User: How can a small protein grip a site that mixes exposed backbone, greasy side chains and charged groups? The target is bacterial peptide deformylase.

Target sequence: MAVRPIVLYGDPVLREKAKPVEKIDQAVKNLVADMTATLKNAKGLGLAAPQVGEPVRIFILDLSAVDLTESVRVFINPEIMETSGEVVLEEGCLSFPGIYQKINRPERVKMKATGLDGKSFTVYAGGMLARAMLHEFDHLEGKLFIDYFSPVSRALLKGKLKRLAAAL

Starting binder, 69 residues: SFFFEELDEEDKALLYEASRIFKKMRKDKGATEKDVQKAVKKLLKKAKTKSVAIRIEDLAFYYVKNPDQ

Computed backbone of the complex, before any changes:
């Protein structure tokens, strides 16, 4: 179990459509363990596998960060079953240090996924949990939260985004 | 994603208490959605801000809608 470097904006892996996990083997379990260590070290709410350079359909959420008494939850091959409502909430992303923006997304989400035990589960959520689930799901589609920014917000952040992409 | 809102220790304790109550009610075969809403009303009396109140309601929604988790 090791903390991995978090991929920053500009790396093409963040724009790849992540590939389905075919088998939950030891490599998948090791990746999830590393993602968990990485998320906790960064004190984040969620992390998608592309953010550690692995374009596979896995994301994790630290449920304790949304005031649940539960631990990290693993979402393998997630599917959005339903969404409803709209709400504007502020988002940040570990791949965009120092960039925060109010983003309009669905208020509620019902999402199906597979756990590390290979069993299917469904989560119906609102609030910050729903927001995190939608944010992390987008990473698996190569969609980034900056894609929701207004033209004005994009113009104001252009310099920051260029500096992130150039930090090689 | 990150949360910006800083919560004091009293608010954190209240949200942790709420989560524990709802989780226990989910395990209790006799607990109904009405029972959860009654617990929500009691907890909301302790909420100092609208933000904390919304988070309590979101926790209740999670536990009501995910009975087999």
């Amino acid at each position: 179990m090791a903390v991995r470097p978090i991929v920053l904006y500009g790396d093409p892996v963040l724009r790849e459509k992540a590939k389905p996990v075919e088998k939950i083997d030891q490599a998948v379990k090791n990746l999830v363990a590393d993602m968990t260590a990485t998320l906790k070290n960064a004190k984040g709410l969620g992390l998608a596998a592309p953010q550690v350079g692995e374009p596979v359909r896995i994301f994790i959420l630290d449920l304790s960060a949304v005031d649940l008494t539960e631990s990290v939850r693993v979402f393998i091959n997630p599917e959005i079953m339903e969404t409803s409502g709209e709400v504007v909430l502020e988002e940040g992303c570990l791949s965009f240090p120092g960039i925060y923006q109010k983003i309009n997304r669905p208020e509620r989400v019902k999402m199906k996924a597979t756990g590390l035990d290979g069993k299917s589960f469904t989560v119906y959520a609102g609030g910050m949990l729903a927001r995190a689930m939608l944010h992390e799901f987008d990473h698996l589609e190569g969609k980034l939260f900056i894609d929701y920014f207004s033209p004005v917000s994009r113009a104001l952040l252009k310099g920051k985004l260029k500096r992130l992409a150039a930090a090689l | 994603s990150f949360f910006f809102e800083e919560l004091d220790e009293e608010d954190k304790a209240l949200l942790y208490e709420a989560s524990r109550i709802f989780k226990k009610m989910r395990k209790d075969k006799g607990a109904t959605e009405k029972d959860v809403q009654k617990a929500v009303k009691k907890l909301l009396k302790k909420a100092k801000t609208k933000s904390v109140a919304i988070r309590i309601e979101d926790l209740a929604f999670y536990y009501v809608k995910n009975p087999d988790q």

Model: It has to cover nonpolar surface while finding partners for the polar groups it takes out of water. The starting binder approaches with its N-terminal loop, helices 1 and 3, and its C-terminal tail. All structures and effects on binding here are computational predictions, not measurements.

User: In the first round, how should the binder with F2→G and F4→M rank against the start?

Model: Above it, by prediction, so it becomes the current lead. Both sit in the N-terminal loop. F2 rested on the target's L94, whereas G2 makes backbone hydrogen bonds with the target's L45 and G92. F4 had no stable contact, whereas M4 bonds to the backbone of target K43 and packs against G44, L45, D62 and A65. Glycine may let the loop settle closer, but the two mutations share the credit.

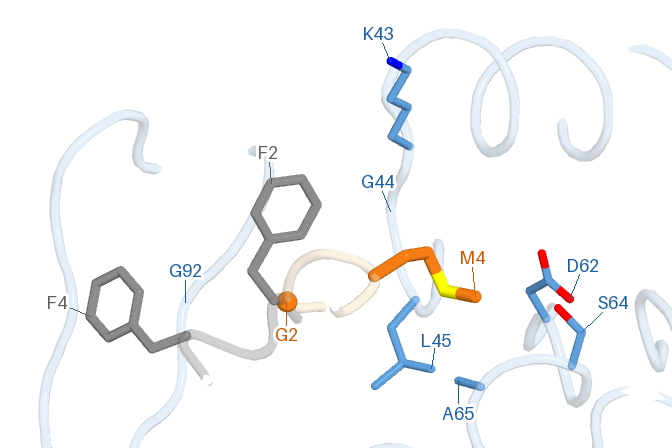
F2→G and F4→M near target K43, L45 and G92, with old side chains gray, new ones orange and target residues blue. Dashes in these pictures mark polar contacts in a single prediction; only those that persist from model to model count as bonds in the text.

User: How does K23→M, in helix 1, stack up against the current lead?

Model: Behind it on predicted binding. Lysine hydrogen-bonds to the target's T69, which methionine only grazes. Two other helix 1 contacts with target L68 also go, so the polar link may help seat the helix.

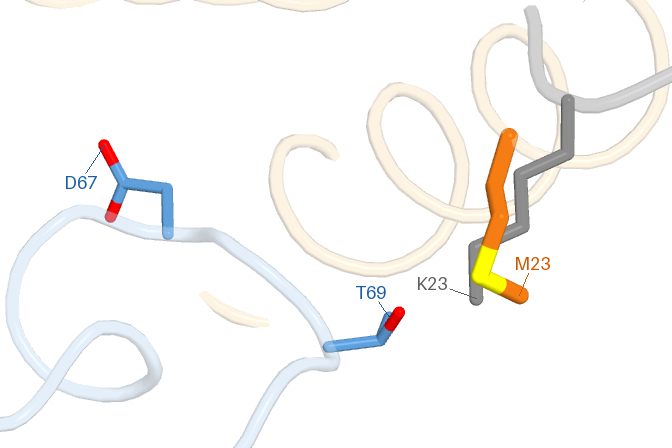
K23→M beside target D67 and T69.

User: What would you expect F3→Y to do to binding strength?

Model: Probably nothing, so the lead stays. Either ring at this loop position lies against the target's L94 and Y100, and the added hydroxyl finds no new partner.

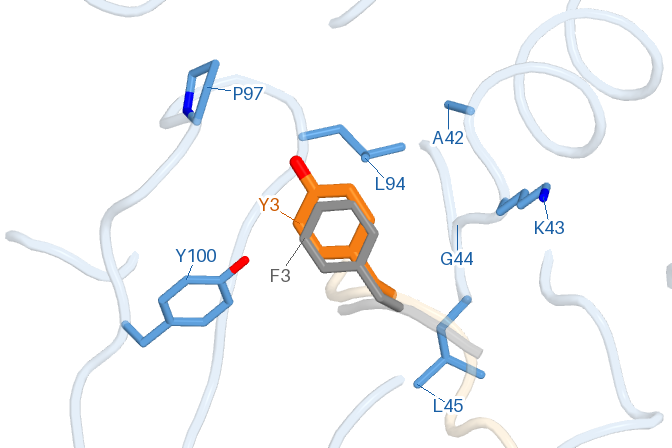
F3→Y beside target L94 and Y100.

User: Could F3→A with K12→E weaken the interaction?

Model: Yes, it likely does. Alanine gives up the ring's packing on target L94 and Y100, and glutamate in helix 1 loses lysine's contact with target L68. The binder's G2 and M4 each lose a backbone bond too. Either mutation could be responsible.

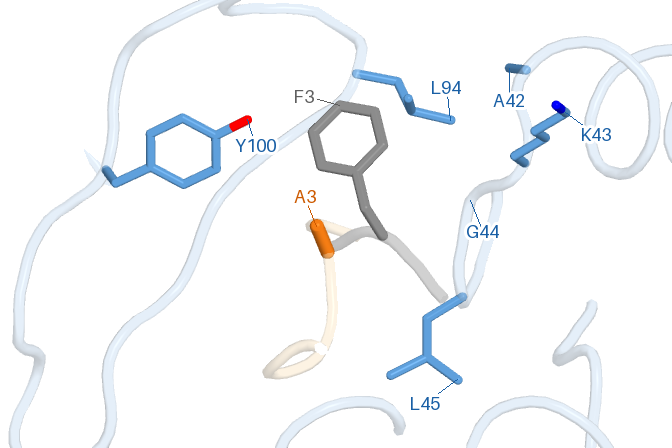
F3→A near target L45, L94 and Y100.

User: Which way does affinity move with R55→L, in helix 3?

Model: Downward, in the prediction. Arginine hydrogen-bonds to the backbone of target A65, while leucine packs on target V66 and M128 instead. The added nonpolar contact apparently cannot make up for that bond and for losses at target K43 and L68.

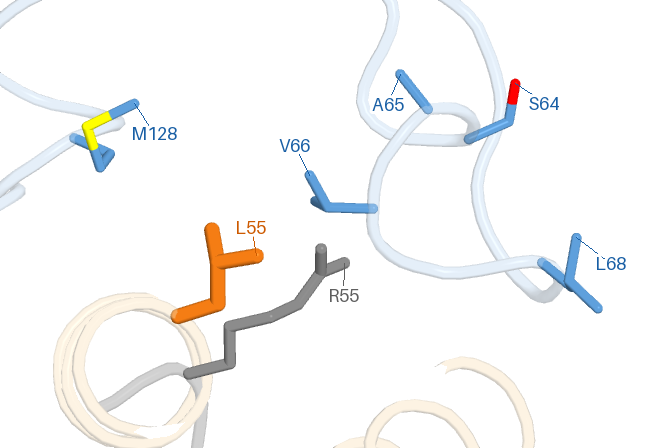
R55→L among target A65, V66 and M128.

User: How should M4→D rank against the current lead?

Model: Below it, as modelled. Aspartate keeps none of methionine's contacts, and the binder's G2 and F3 lose some of theirs. A short, charged side chain probably suits this spot poorly, with the target's nonpolar L45 and acidic D62 both close by.

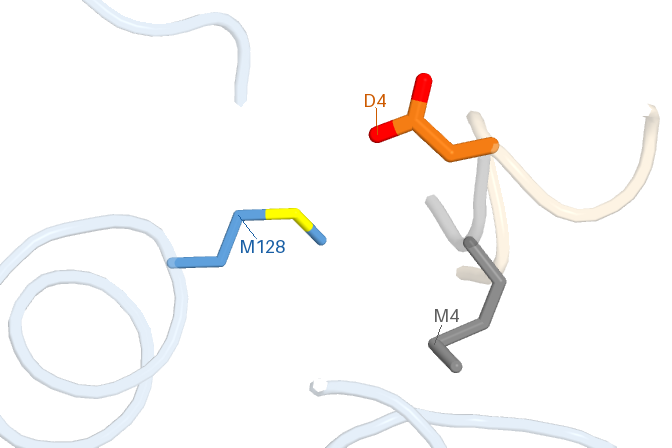
M4→D with target M128, the old binder laid onto the new pose.

User: How does S1→T stack up?

Model: Roughly level in predicted binding, so it is not kept. Serine's backbone hydrogen-bonds to the target's G46 and E136, and the residue touches H135. Threonine retains all this and adds contacts with target L45 and E136, to no evident benefit.

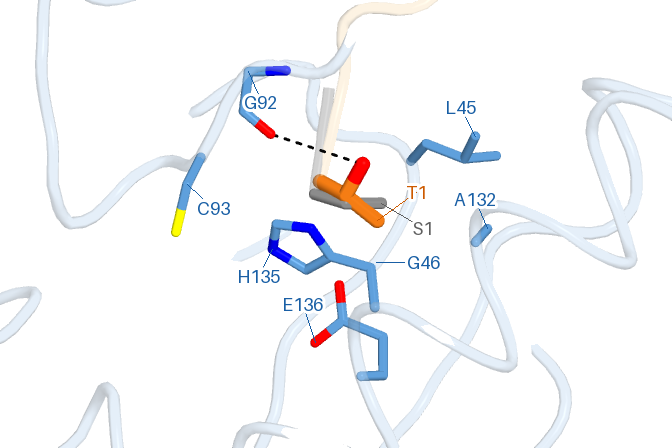
S1→T near target G46, H135 and E136.

User: What would you expect from L59→M, in helix 3?

Model: Probably stronger binding, and it becomes the current lead. Both side chains pack on the target's D67, so the local contacts do not explain the gain. Elsewhere, binder M4 reaches target S64 and binder Y62 reaches target V66, perhaps through a small shift in fit.

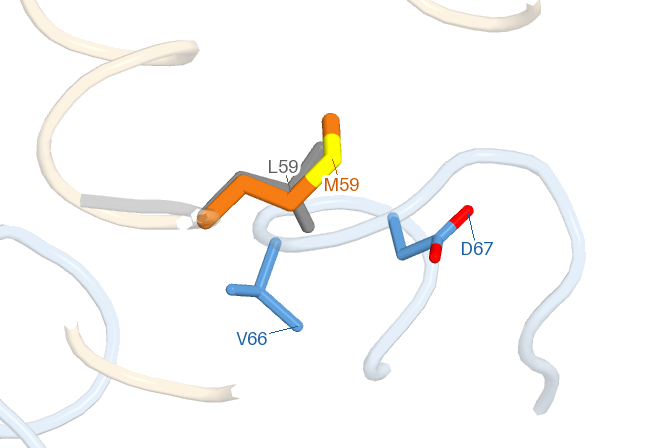
L59→M beside target V66 and D67.

User: Could L7→E, L15→M and F61→M together weaken the interaction?

Model: Yes, the prediction is far weaker binding. In the lead, loop residue L7 and helix 1 residue L15 cover the target's L68, and F61 in helix 3 lies across target R108, Y124, A125 and G126. The variant cannot be placed reliably, so its contacts are unknown. Charging a nonpolar contact or removing a broad ring could each be costly.

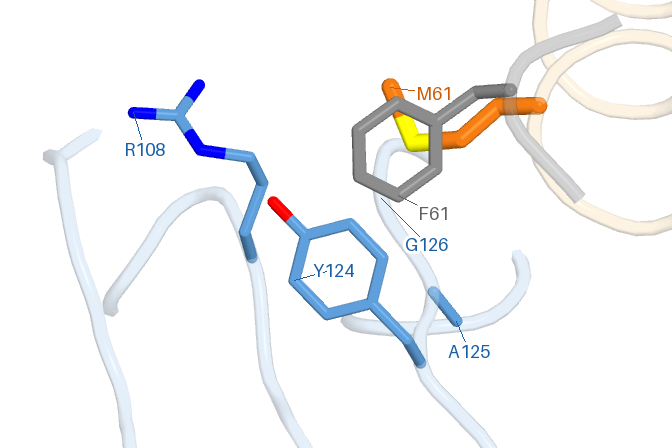
F61→M near target R108, Y124, A125 and G126.

User: Which way does affinity move with S1→Y and S19→H?

Model: Sharply downward, as computed. Tyrosine keeps serine's backbone bonds and adds packing on target L45, E91, R131 and A132, but binder F3 leaves target L94 and Y100. In helix 1, histidine trades serine's hydrogen bond to target D67 for one to T69. Either larger residue may displace its neighbours; more contacts need not mean a better fit.

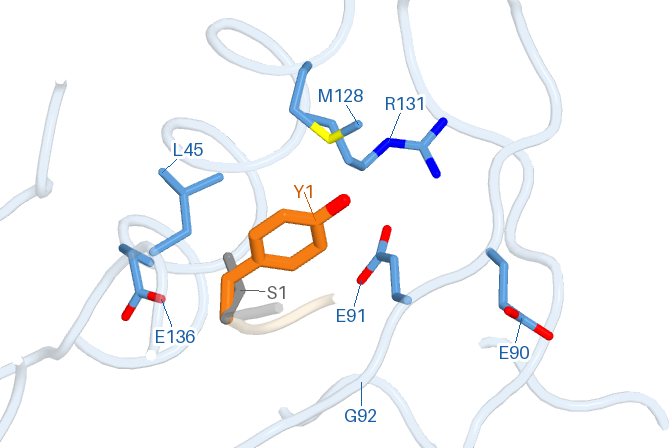
S1→Y near target L45, E91, R131 and E136.

User: How should Y63→R, in helix 3, rank?

Model: Above the lead in predicted binding, and it takes over. Tyrosine touches and hydrogen-bonds to the target's D67, while arginine forms salt bridges with both D67 and E70. A positive charge between two carboxylates plausibly explains the gain.

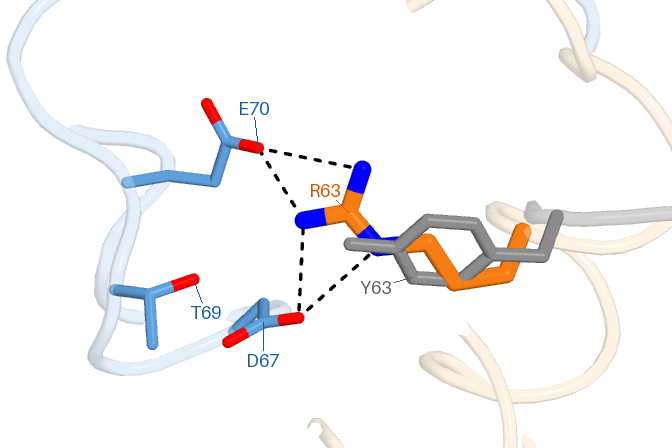
Y63→R beside target D67, T69 and E70.

User: How does G2→D with S19→N stack up?

Model: Far behind, by prediction. Aspartate touches target G92, L94 and Y100 and hydrogen-bonds to Y100, but loses glycine's backbone bonds to L45 and G92. Binder M4 also loses hold of target K43 and G44. Asparagine keeps serine's bond to target D67, which points suspicion at position 2 without proving it.

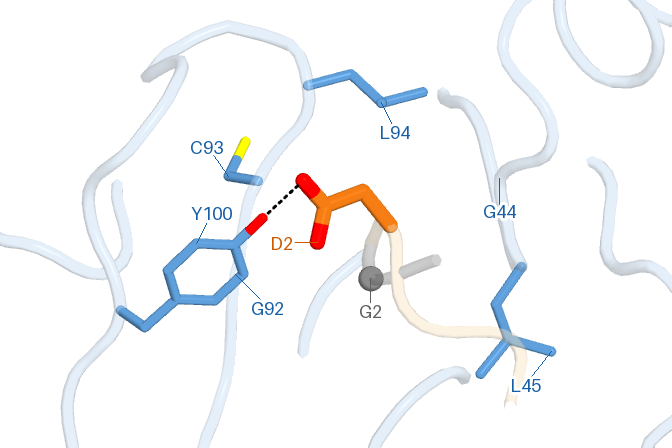
G2→D near target L45, G92, L94 and Y100.

User: What would you expect from L15→M, R26→Q and D58→S?

Model: Probably stronger binding, and all three enter the current lead. M15 keeps leucine's contact with target L68 and extends to V66. Position 26, also in helix 1, makes no lasting contact before or after. In helix 3, S58 keeps aspartate's hydrogen bond to the backbone of target M128 and touches V66 instead of G127, while binder I54 and R55 now pack on M128. Removing a charge beside this nonpolar patch may help, though no mutation is isolated.

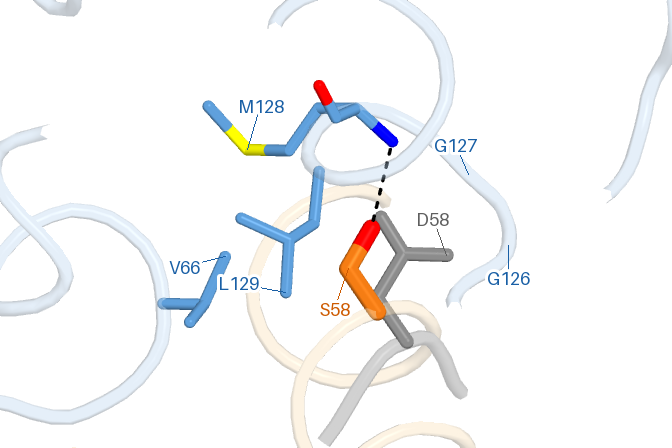
D58→S near target V66, G127 and M128.

User: Could M4→H with S19→I weaken the interaction?

Model: Yes, it likely weakens it greatly. Of methionine's partners, histidine keeps only target A65. Isoleucine packs on target D67, L68 and T69 but cannot make serine's hydrogen bond, and binder Y16 and K23 lose T69. Both the loop and helix 1 are disturbed, so either could be at fault.

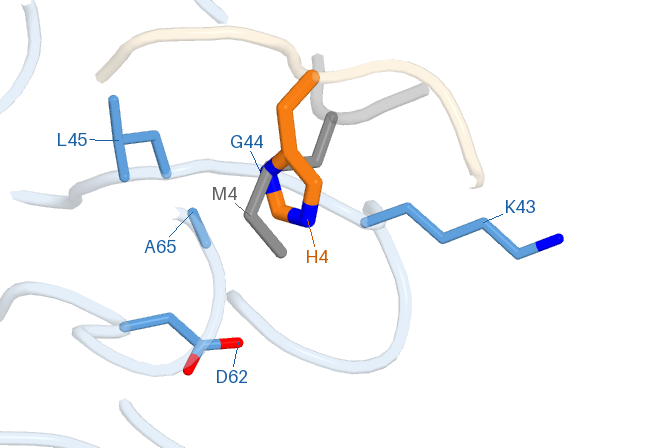
M4→H near target K43, L45, D62 and A65.

User: Which way does affinity move with M4→L?

Model: It is predicted to stay put, and methionine remains. Leucine preserves the backbone bond to target K43 and the packing on G44, L45 and A65, missing only D62. The position seems to need aliphatic character more than sulfur.

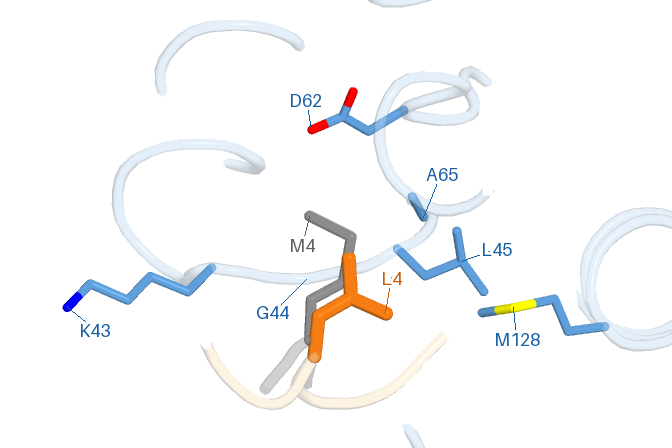
M4→L near target K43, G44, L45 and A65.

User: How should S1→Q rank?

Model: Level with the lead, as modelled, so serine stays. Glutamine keeps the backbone bonds, adds packing on target L45, E91 and A132, and hydrogen-bonds to H135. As with threonine, this suggests that the backbone does most of the work here.

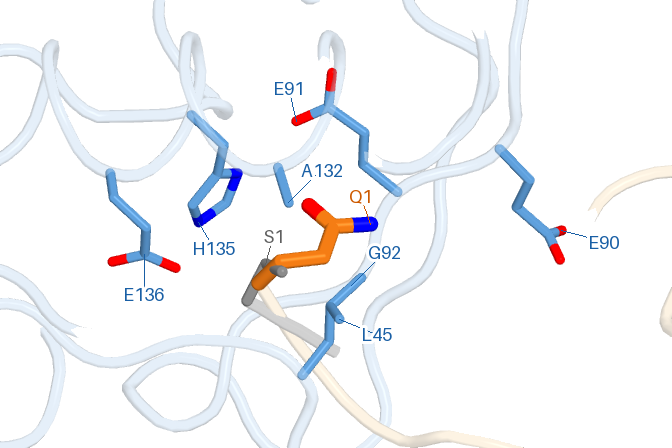
S1→Q near target L45, E91, A132 and H135.

User: How does Y62→F, in helix 3, stack up?

Model: Roughly level in the prediction, leaving the lead unchanged. Phenylalanine loses the hydrogen bond to target R73 but still packs on V123 and L129, so the hydroxyl appears dispensable.

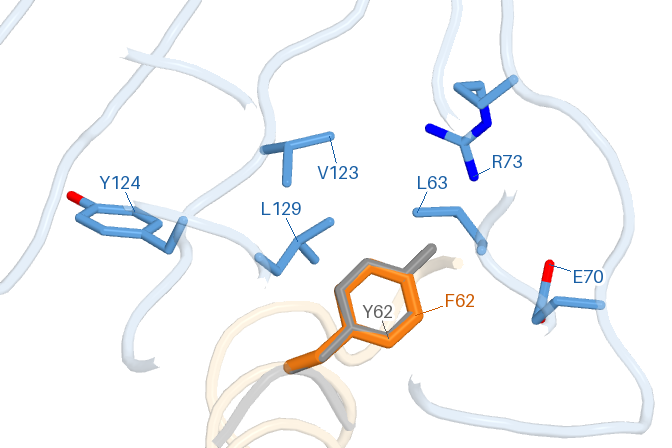
Y62→F near target R73, V123 and L129.

User: Which design is best overall, and what does this target want?

Model: The best carries F2→G, F4→M, L15→M, R26→Q, D58→S, L59→M and Y63→R. It is predicted to bind far better than the start, with a confidently modelled interface.

Final binder: SGFMEELDEEDKALMYEASRIFKKMQKDKGATEKDVQKAVKKLLKKAKTKSVAIRIESMAFYRVKNPDQ

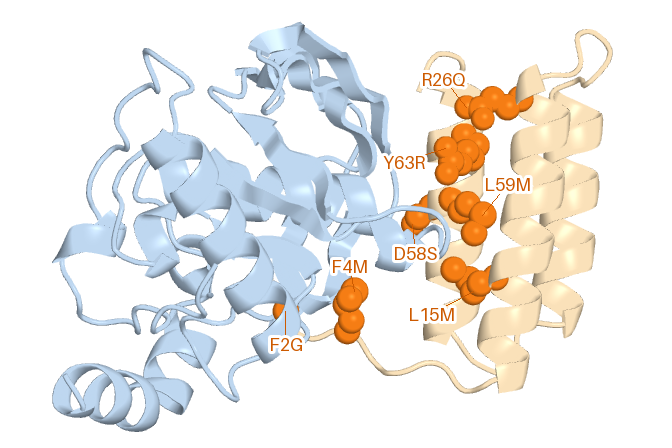
The final complex, target pale blue and binder pale orange, with side chains that differ from the start as orange spheres.

The predictions favor an N-terminal loop that pairs its backbone with the target's K43, L45, G46 and G92. That goes with serine, threonine or glutamine at binder position 1, glycine at 2, an aromatic ring at 3, and methionine or leucine at 4.

Around the target's V66 to E70, they favor nonpolar cover from binder L7, M15 and M59, hydrogen bonds from S19 and K23, and arginine at 63 facing the two acids. Helix 3 also carries the interface through R55 and S58, which bond to target backbone, and rings at 61 and 62, which lie against the stretch from target V123 to L129.

They disfavor aspartate at binder position 4 and nonpolar replacements for K23 or R55. Enlarging G2 or S19, putting tyrosine at 1, charging L7 and removing the ring at 3 or 61 also look risky, though each appears only alongside other mutations.